# Substitutions in an antibody Fv against a Bradyrhizobium helix-turn-helix protein

The target is a helix-turn-helix protein from Bradyrhizobium: MARWKQSWSEEDLNRLRKLAGTKPVTTIAKELGRTTGTVLAKAIEQKLPVIYRNERTPQRQAAR

The starting Fv, with heavy chain (HC) and light chain (LC) each numbered sequentially, is: VH: EVKLEESGGGLVQPGGSMKLSCVASGITFSDYWMSWVRQSPEKGLEWVAEIRNKANGYATHYAASVKGRFTISRDDSKSSVYLQMNNLRPEDTGIYYCTTLVIGSTFKIYWGQGTSLTVSS VL: DIVLTQSPASLAVSLGQRATISCRASESDDPDIITAVNWFQQRPGQPPKLLIYADDMLASGVPARFSGSGSGTDFSLNIHPMEEDDTAMYFCQQGTNYPYTFGGGTKLEIK

In silico complex, binder last:
Amino acid sequence: MARWKQSWSEEDLNRLRKLAGTKPVTTIAKELGRTTGTVLAKAIEQKLPVIYRNERTPQRQAAR
Amino acid sequence: EVKLEESGGGLVQPGGSMKLSCVASGITFSDYWMSWVRQSPEKGLEWVAEIRNKANGYATHYAASVKGRFTISRDDSKSSVYLQMNNLRPEDTGIYYCTTLVIGSTFKIYWGQGTSLTVSS
Amino acid sequence: DIVLTQSPASLAVSLGQRATISCRASESDDPDIITAVNWFQQRPGQPPKLLIYADDMLASGVPARFSGSGSGTDFSLNIHPMEEDDTAMYFCQQGTNYPYTFGGGTKLEIK
């Protein structure tokens, strides 16, 4: 079963706690291999900070 | 219950000015970012501007179509957000909504009922 | 800008059947630009109402017959079973990237 449908282990929760508030939830979801909705719902449940906007989205590669 | 109430719309000639207001209740207003979104038959729904809370430096962002003409501002003591609109054009015509994303025990996006702006000769 | 393209522009569905509305987000070369889509219902003379957030999460107070799916650039809203009260305009929206953008809308009505 895909990880994004699984329950959250303590290890997974600790990773979320470290990342929440430092990166957009979309980026956290990609890093954790989970859906954006799953990560957002868990962060809300755990009363963690949420960055919903992609404010720190660098250009992929600077043109030389 | 969260309520957003817009006011200040009306009829204005091209090149004119208008200021919209939105009063919020049922939230701790100073914690939230506020946006304006407009709707017209020709362009549909279009985001206009956003102002962040104090913790984020009251930073502002604008759609390209309004940058330099519109100014979003807020007064946290009045739980209010404003949109000063200068040098108005016919394409600015529409219904203007104030909106806010609230993340608390759930994820909600609140909208007011809207205020109508008509820019016509 | 992330352009959201909805299809179809108009859809008629029989009572009790399934309605499916699609939303496609324009692609970005930046792997850090990740789009999450919300779905709104709008009845005449009313502001939009949130149905689905973050692609597939059911908003509070919304009936379970509404569901969302998709990821990346392809998203859909499903309504099953279709009920009379579902006649409205439906919009997809992204608020994760500036400027925030909306799809062009889909008119849904009973066949």
């Amino acid at each position: 079963m895909a990880r994004w449908k699984q329950s959250w282990s303590e290890e997974d929760l600790n990773r979320l706690r470290k990342l929440a508030g430092t990166k957009p939830v979309t980026t956290i979801a990609k890093e954790l291999g989970r859906t954006t909705g799953t990560v957002l719902a868990k962060a809300i449940e755990q009363k963690l900070p949420v960055i919903y906007r992609n404010e720190r989205t660098p250009q992929r590669q600077a043109a030389r | 219950e969260v309520k957003l109430e817009e006011s200040g719309g009306g009829l204005v000639q091209p090149g004119g000015s208008m200021k919209l207001s939105c009063v919020a209740s049922g939230i701790t207003f100073s914690d939230y970012w506020m946006s304006w979104v407009r709707q017209s038959p020709e362009k549909g729904l279009e985001w206009v501007a956003e102002i962040r809370n104090k913790a984020n430096g009251y930073a502002t962002h604008y759609a390209a179509s309004v940058k330099g003409r519109f100014t979003i501002s807020r007064d946290d003591s009045k739980s209010s957000v404003y949109l000063q609109m200068n040098n108005l054009r016919p394409e600015d015509t529409g219904i203007y909504y104030c909106t806010t994303l609230v993340i608390g025990s759930t994820f909600k996006i609140y909208w007011g009922q809207g205020t109508s702006l008509t820019v016509s000769s | 800008d992330i352009v959201l393209t909805q299809s179809p522009a108009s859809l008629a569905v029989s009572l009790g059947q399934r309605a499916t509305i699609s939303c496609r987000a324009s692609e970005s070369d930046d792997p850090d630009i990740i789009t999450a889509v919300n779905w709104f219902q709008q009845r005449p003379g009313q502001p939009p109402k949130l149905l689905i957030y973050a692609d597939d999460m059911l908003a509070s107070g919304v009936p379970a017959r509404f569901s969302g799916s998709g990821s990346g650039t392809d998203f859909s809203l499903n309504i099953h079973p279709m009920e009379e009260d579902d006649t409205a305009m439906y919009f997809c929206q992204q608020g994760t990237n500036y400027p925030y953008t909306f799809g062009g809308g889909t008119k849904l009505e009973i066949k």

All structures and outcomes described here are computed predictions, not experimental measurements.

## CDR-H3 and the light-chain loops

HC G104R together with LC D30K is predicted to weaken binding greatly. In the starting design, the first template, HC G104 in CDR-H3 only grazes target I44, and LC D30 in CDR-L1 makes no lasting contact. The variant cannot be placed reliably on the target, so contacts do not explain the loss.

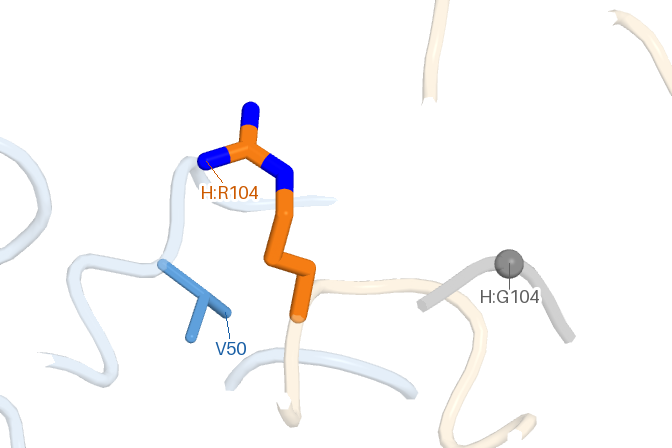
HC G104R near target V50, overlaid on the template's pose, with the old side chain gray, the new one orange and the target blue. Throughout, dashed lines are the polar contacts of just the one model drawn; some don't hold up in repeat predictions, and the text doesn't count them.

The HC I103L and LC G95T substitutions sharply reduce predicted affinity. In the template, HC I103 rests against target I44 and V50, while the backbone of LC G95 in CDR-L3 hydrogen-bonds to target R53. The variant has no dependable pose. Altered branching at HC 103 or crowding at LC 95 could be responsible.

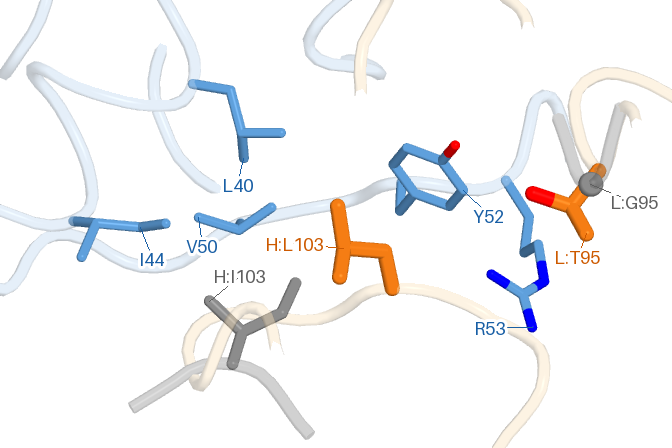
HC I103L and LC G95T overlaid on the template's pose, with target L40, I44, V50, Y52 and R53.

The expected effect of HC S105T on affinity is detrimental. Both side chains only brush target I44, but the binder shifts. HC L101 and LC N38 lose target Y52, HC I103 loses target I44, and HC R52 approaches the like-charged target R53. These changes apparently outweigh gains that include a salt bridge from LC D30 to target R56.

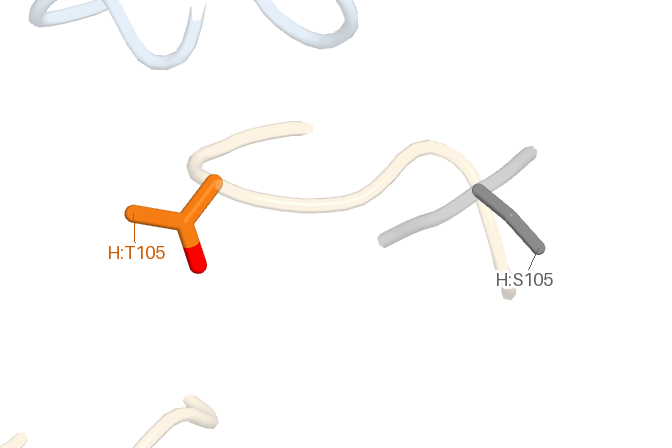
HC S105T, with the template overlaid on the variant's pose.

Judged against the template, HC G104T with LC M57Q gives a large reduction in modelled binding. LC 57, in CDR-L2, still lies against target G37, whereas HC 104 loses its faint contact with target I44. In the shifted pose, HC I103 trades target I44 for Y52, and HC L101 and HC F107 both leave that tyrosine. Disrupted hydrophobic packing is a likely cause.

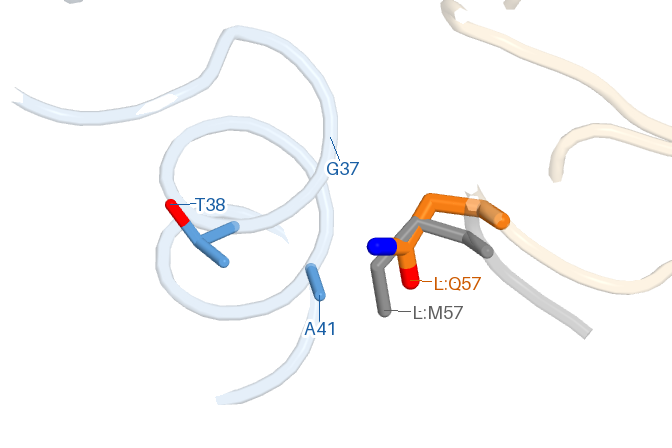
LC M57Q beside target G37, T38 and A41.

HC T106G is predicted to improve binding, and this variant becomes the template. The CDR-H3 position is marginal to target I44 before and after, so the benefit appears indirect. As the pose adjusts, HC I103 reaches target Y52, LC A36 meets target T36, and the LC D32 backbone hydrogen-bonds to target N54. Replacing a branched residue with flexible glycine may let the loop settle more comfortably.

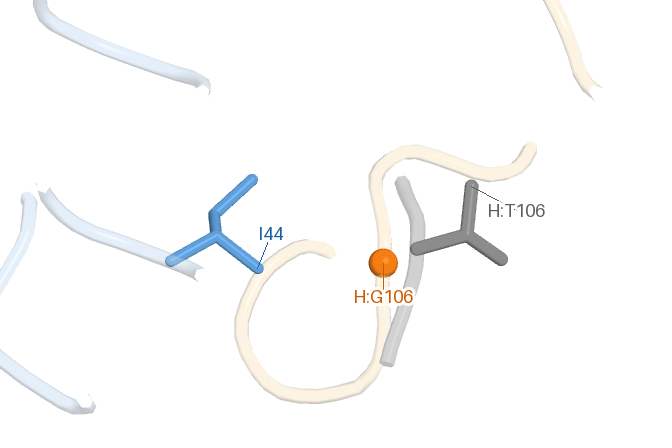
HC T106G beside target I44.

The HC L101F and HC F107R substitutions greatly reduce computed affinity. In the template, both CDR-H3 residues contact target Y52, and HC F107 also covers target L40. No reliable pose emerges for the variant. A bulkier ring and a positive charge could each disturb this largely nonpolar patch, but their effects are not separated.

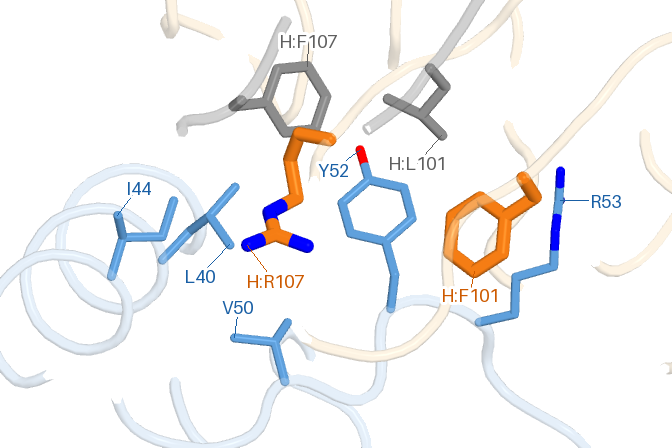
HC F107R and HC L101F with target L40, I44, V50, Y52 and R53.

## CDR-L2 and the heavy-chain loops

The predicted effect of LC M57Y on affinity is detrimental. Methionine lies against target G37 and A41, and tyrosine extends that contact to target T38. However, the pose moves, separating HC I103 from target Y52 and the LC D32 backbone from target N54. A large ring against this helix may displace the binder.

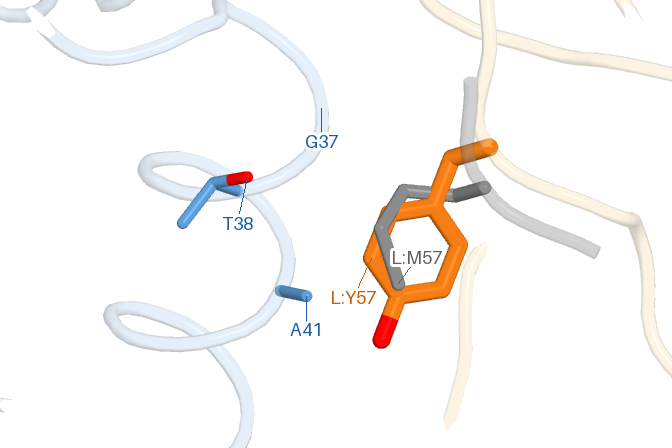
LC M57Y beside target G37, T38 and A41.

Relative to the template, HC G104M causes a large reduction in predicted binding. Glycine scarcely contacts target I44, yet the methionine variant cannot be positioned with confidence. Since this substitution stands alone, it suggests that CDR-H3 needs glycine's small size or backbone freedom here, consistent with the earlier arginine and threonine variants.

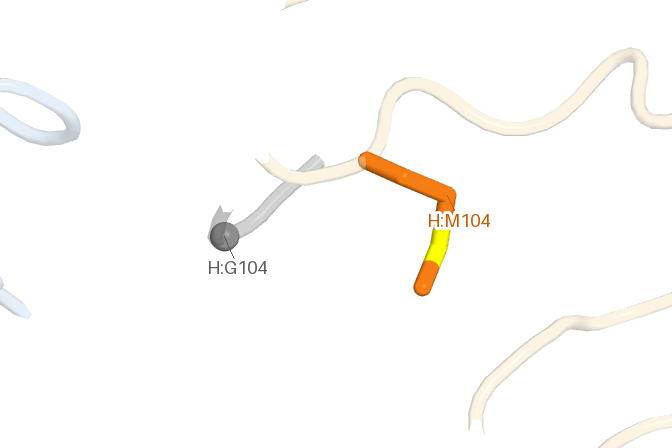
HC G104M overlaid on the template's pose.

HC E50Q with HC I103Y is expected to weaken binding severely. In the template, HC E50 in CDR-H2 forms a salt bridge with target R53, and HC I103 sits among target I44, V50 and Y52. The variant's placement is uncertain. Glutamine removes the complementary charge and tyrosine may overfill the hydrophobic site, so either could contribute.

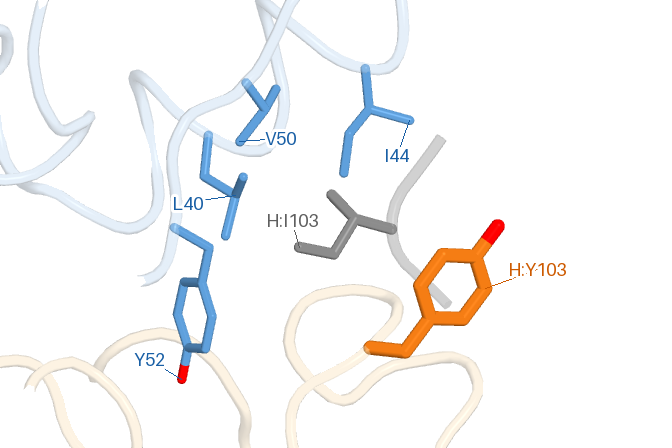
HC I103Y overlaid on the template's pose, with target L40, I44, V50 and Y52.

The HC L101P substitution strongly reduces modelled affinity. Leucine leans on target Y52, whereas proline makes no persistent contact. HC I103 also loses target I44 and V50, and target R53 loses its salt bridge with HC E50 while lying near the positive HC R52. Proline's constrained backbone probably distorts CDR-H3, spreading the damage.

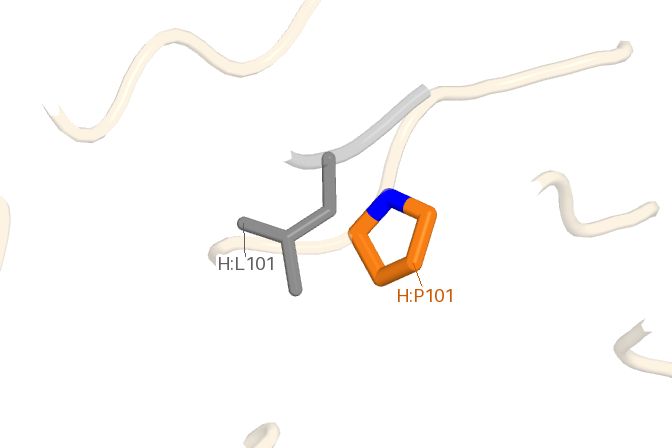
HC L101P, with the template overlaid on the variant's pose.

## The light-chain face and the interface rim

The computed effect of LC T35I with LC M57A is highly beneficial, and both substitutions enter the template. In CDR-L1, LC T35 has no stable contact, and isoleucine just reaches target T26. Alanine at LC 57 keeps target G37 but releases target A41.

The binder shifts, and hydrogen bonds form from the LC I34 backbone to target T26 and N54, and from LC D56 to the target G37 backbone. The contacts that arrived with HC T106G are lost. A smaller residue at LC 57 may let CDR-L2 approach the helix, which fits the tyrosine result, but neither substitution can be credited alone.

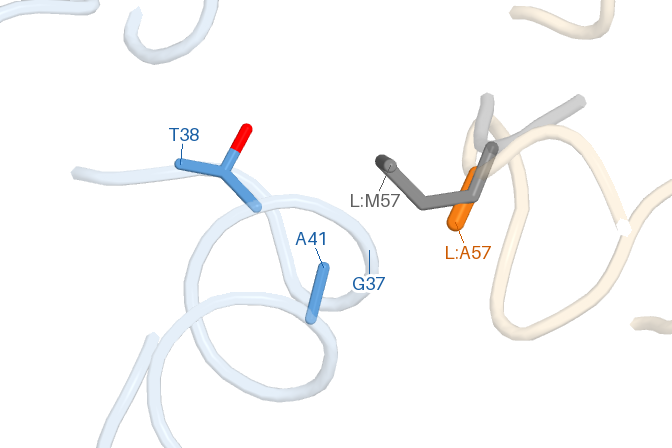
LC M57A beside target G37, T38 and A41.

Against this new template, LC N38H with LC Y100W produces a large drop in predicted binding. Histidine in CDR-L1 keeps asparagine's hydrogen bond to target Y52 and adds packing. Tryptophan in CDR-L3 stays against target R53 but lacks tyrosine's hydrogen bond to it. Although the LC G95 backbone now bonds to target R53, the bonds from LC I34 to target T26 and from LC D56 to target G37 disappear. The larger side chains may fit this polar network poorly.

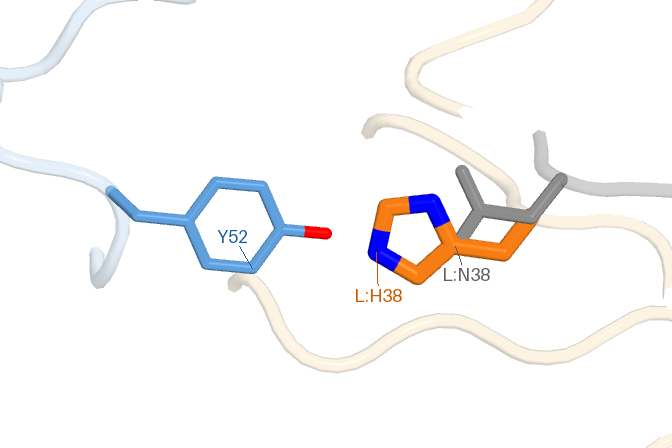
LC N38H beside target Y52.

LC T96D is predicted to weaken binding greatly. This CDR-L3 position retains its main-chain hydrogen bond with target N54, but aspartate loses threonine's packing against target Y52. Contacts from LC I34 and LC N97 to target N54, and from HC I103 to target V50, also lapse. A carboxylate is probably a poor replacement for a methyl group beside the aromatic ring.

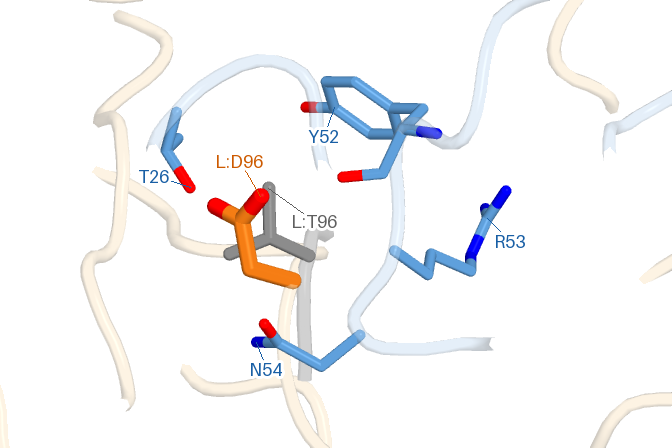
LC T96D with target T26, Y52, R53 and N54.

The LC G95L substitution sharply reduces expected affinity. Glycine lightly touches target Y52 and R53, while leucine presses against the tyrosine. The pose shifts, parting HC L101 from target Y52, HC I103 from target V50, and the LC I34 backbone from target N54. As with the earlier threonine variant, there seems to be little room for a side chain.

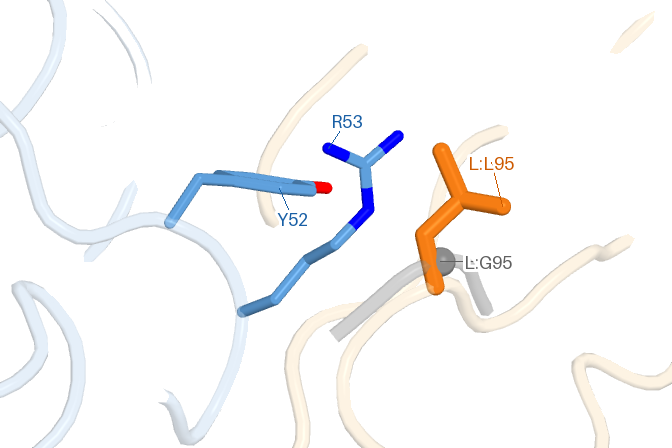
LC G95L beside target Y52 and R53.

No appreciable effect on affinity is expected from HC D31N with LC I34L, and the template is retained. HC 31, in CDR-H1, exchanges a glancing contact with target R64 for one with target A62. Leucine at LC 34 preserves packing against target T26 and K30 and the backbone bond to target N54, though not the bond to target T26. Both sites appear to tolerate these conservative changes.

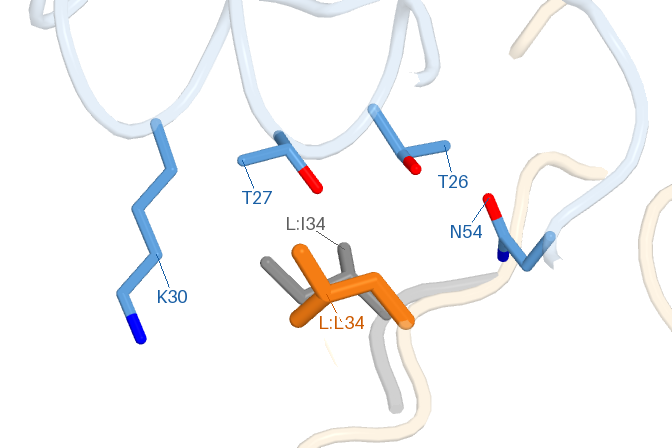
LC I34L with target T26, T27, K30 and N54.

## The whole interface

The best design carries HC T106G, LC T35I and LC M57A, and is predicted to bind far better than the starting Fv, with a confidently modelled interface: VH: EVKLEESGGGLVQPGGSMKLSCVASGITFSDYWMSWVRQSPEKGLEWVAEIRNKANGYATHYAASVKGRFTISRDDSKSSVYLQMNNLRPEDTGIYYCTTLVIGSGFKIYWGQGTSLTVSS VL: DIVLTQSPASLAVSLGQRATISCRASESDDPDIIIAVNWFQQRPGQPPKLLIYADDALASGVPARFSGSGSGTDFSLNIHPMEEDDTAMYFCQQGTNYPYTFGGGTKLEIK

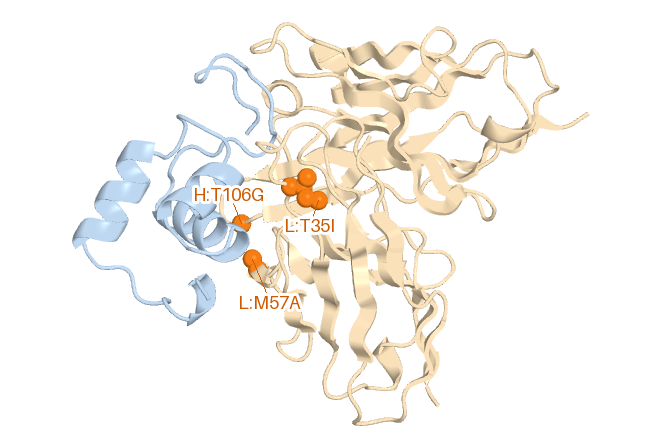
The final complex, with the target pale blue, the binder pale orange and the substituted side chains as orange spheres.

The predictions favor a hydrophobic CDR-H3 surface, formed by HC L101, I103 and F107, over target L40, I44, V50 and Y52. They also favor complementary charges, with HC E50 facing target R53 and HC R52 facing target E55. Aromatic HC W33 and LC Y100 lie against target R53, LC N38 and neutral LC T96 hold target Y52, and LC T96 and N97 hydrogen-bond to target N54. Along the helices, an aliphatic residue at LC 34 suits target T26 and K30, while LC D56 bonds to target T35 and G37.

Around these contacts, the predictions favor glycine at HC 104, HC 106 and LC 95, and alanine at LC 57 paired with isoleucine at LC 35. They disfavor added bulk at HC 104, HC 105, LC 57 and LC 95, proline at HC 101, and aspartate at LC 96. A larger side chain that gains a local contact can cost more elsewhere by moving the binder.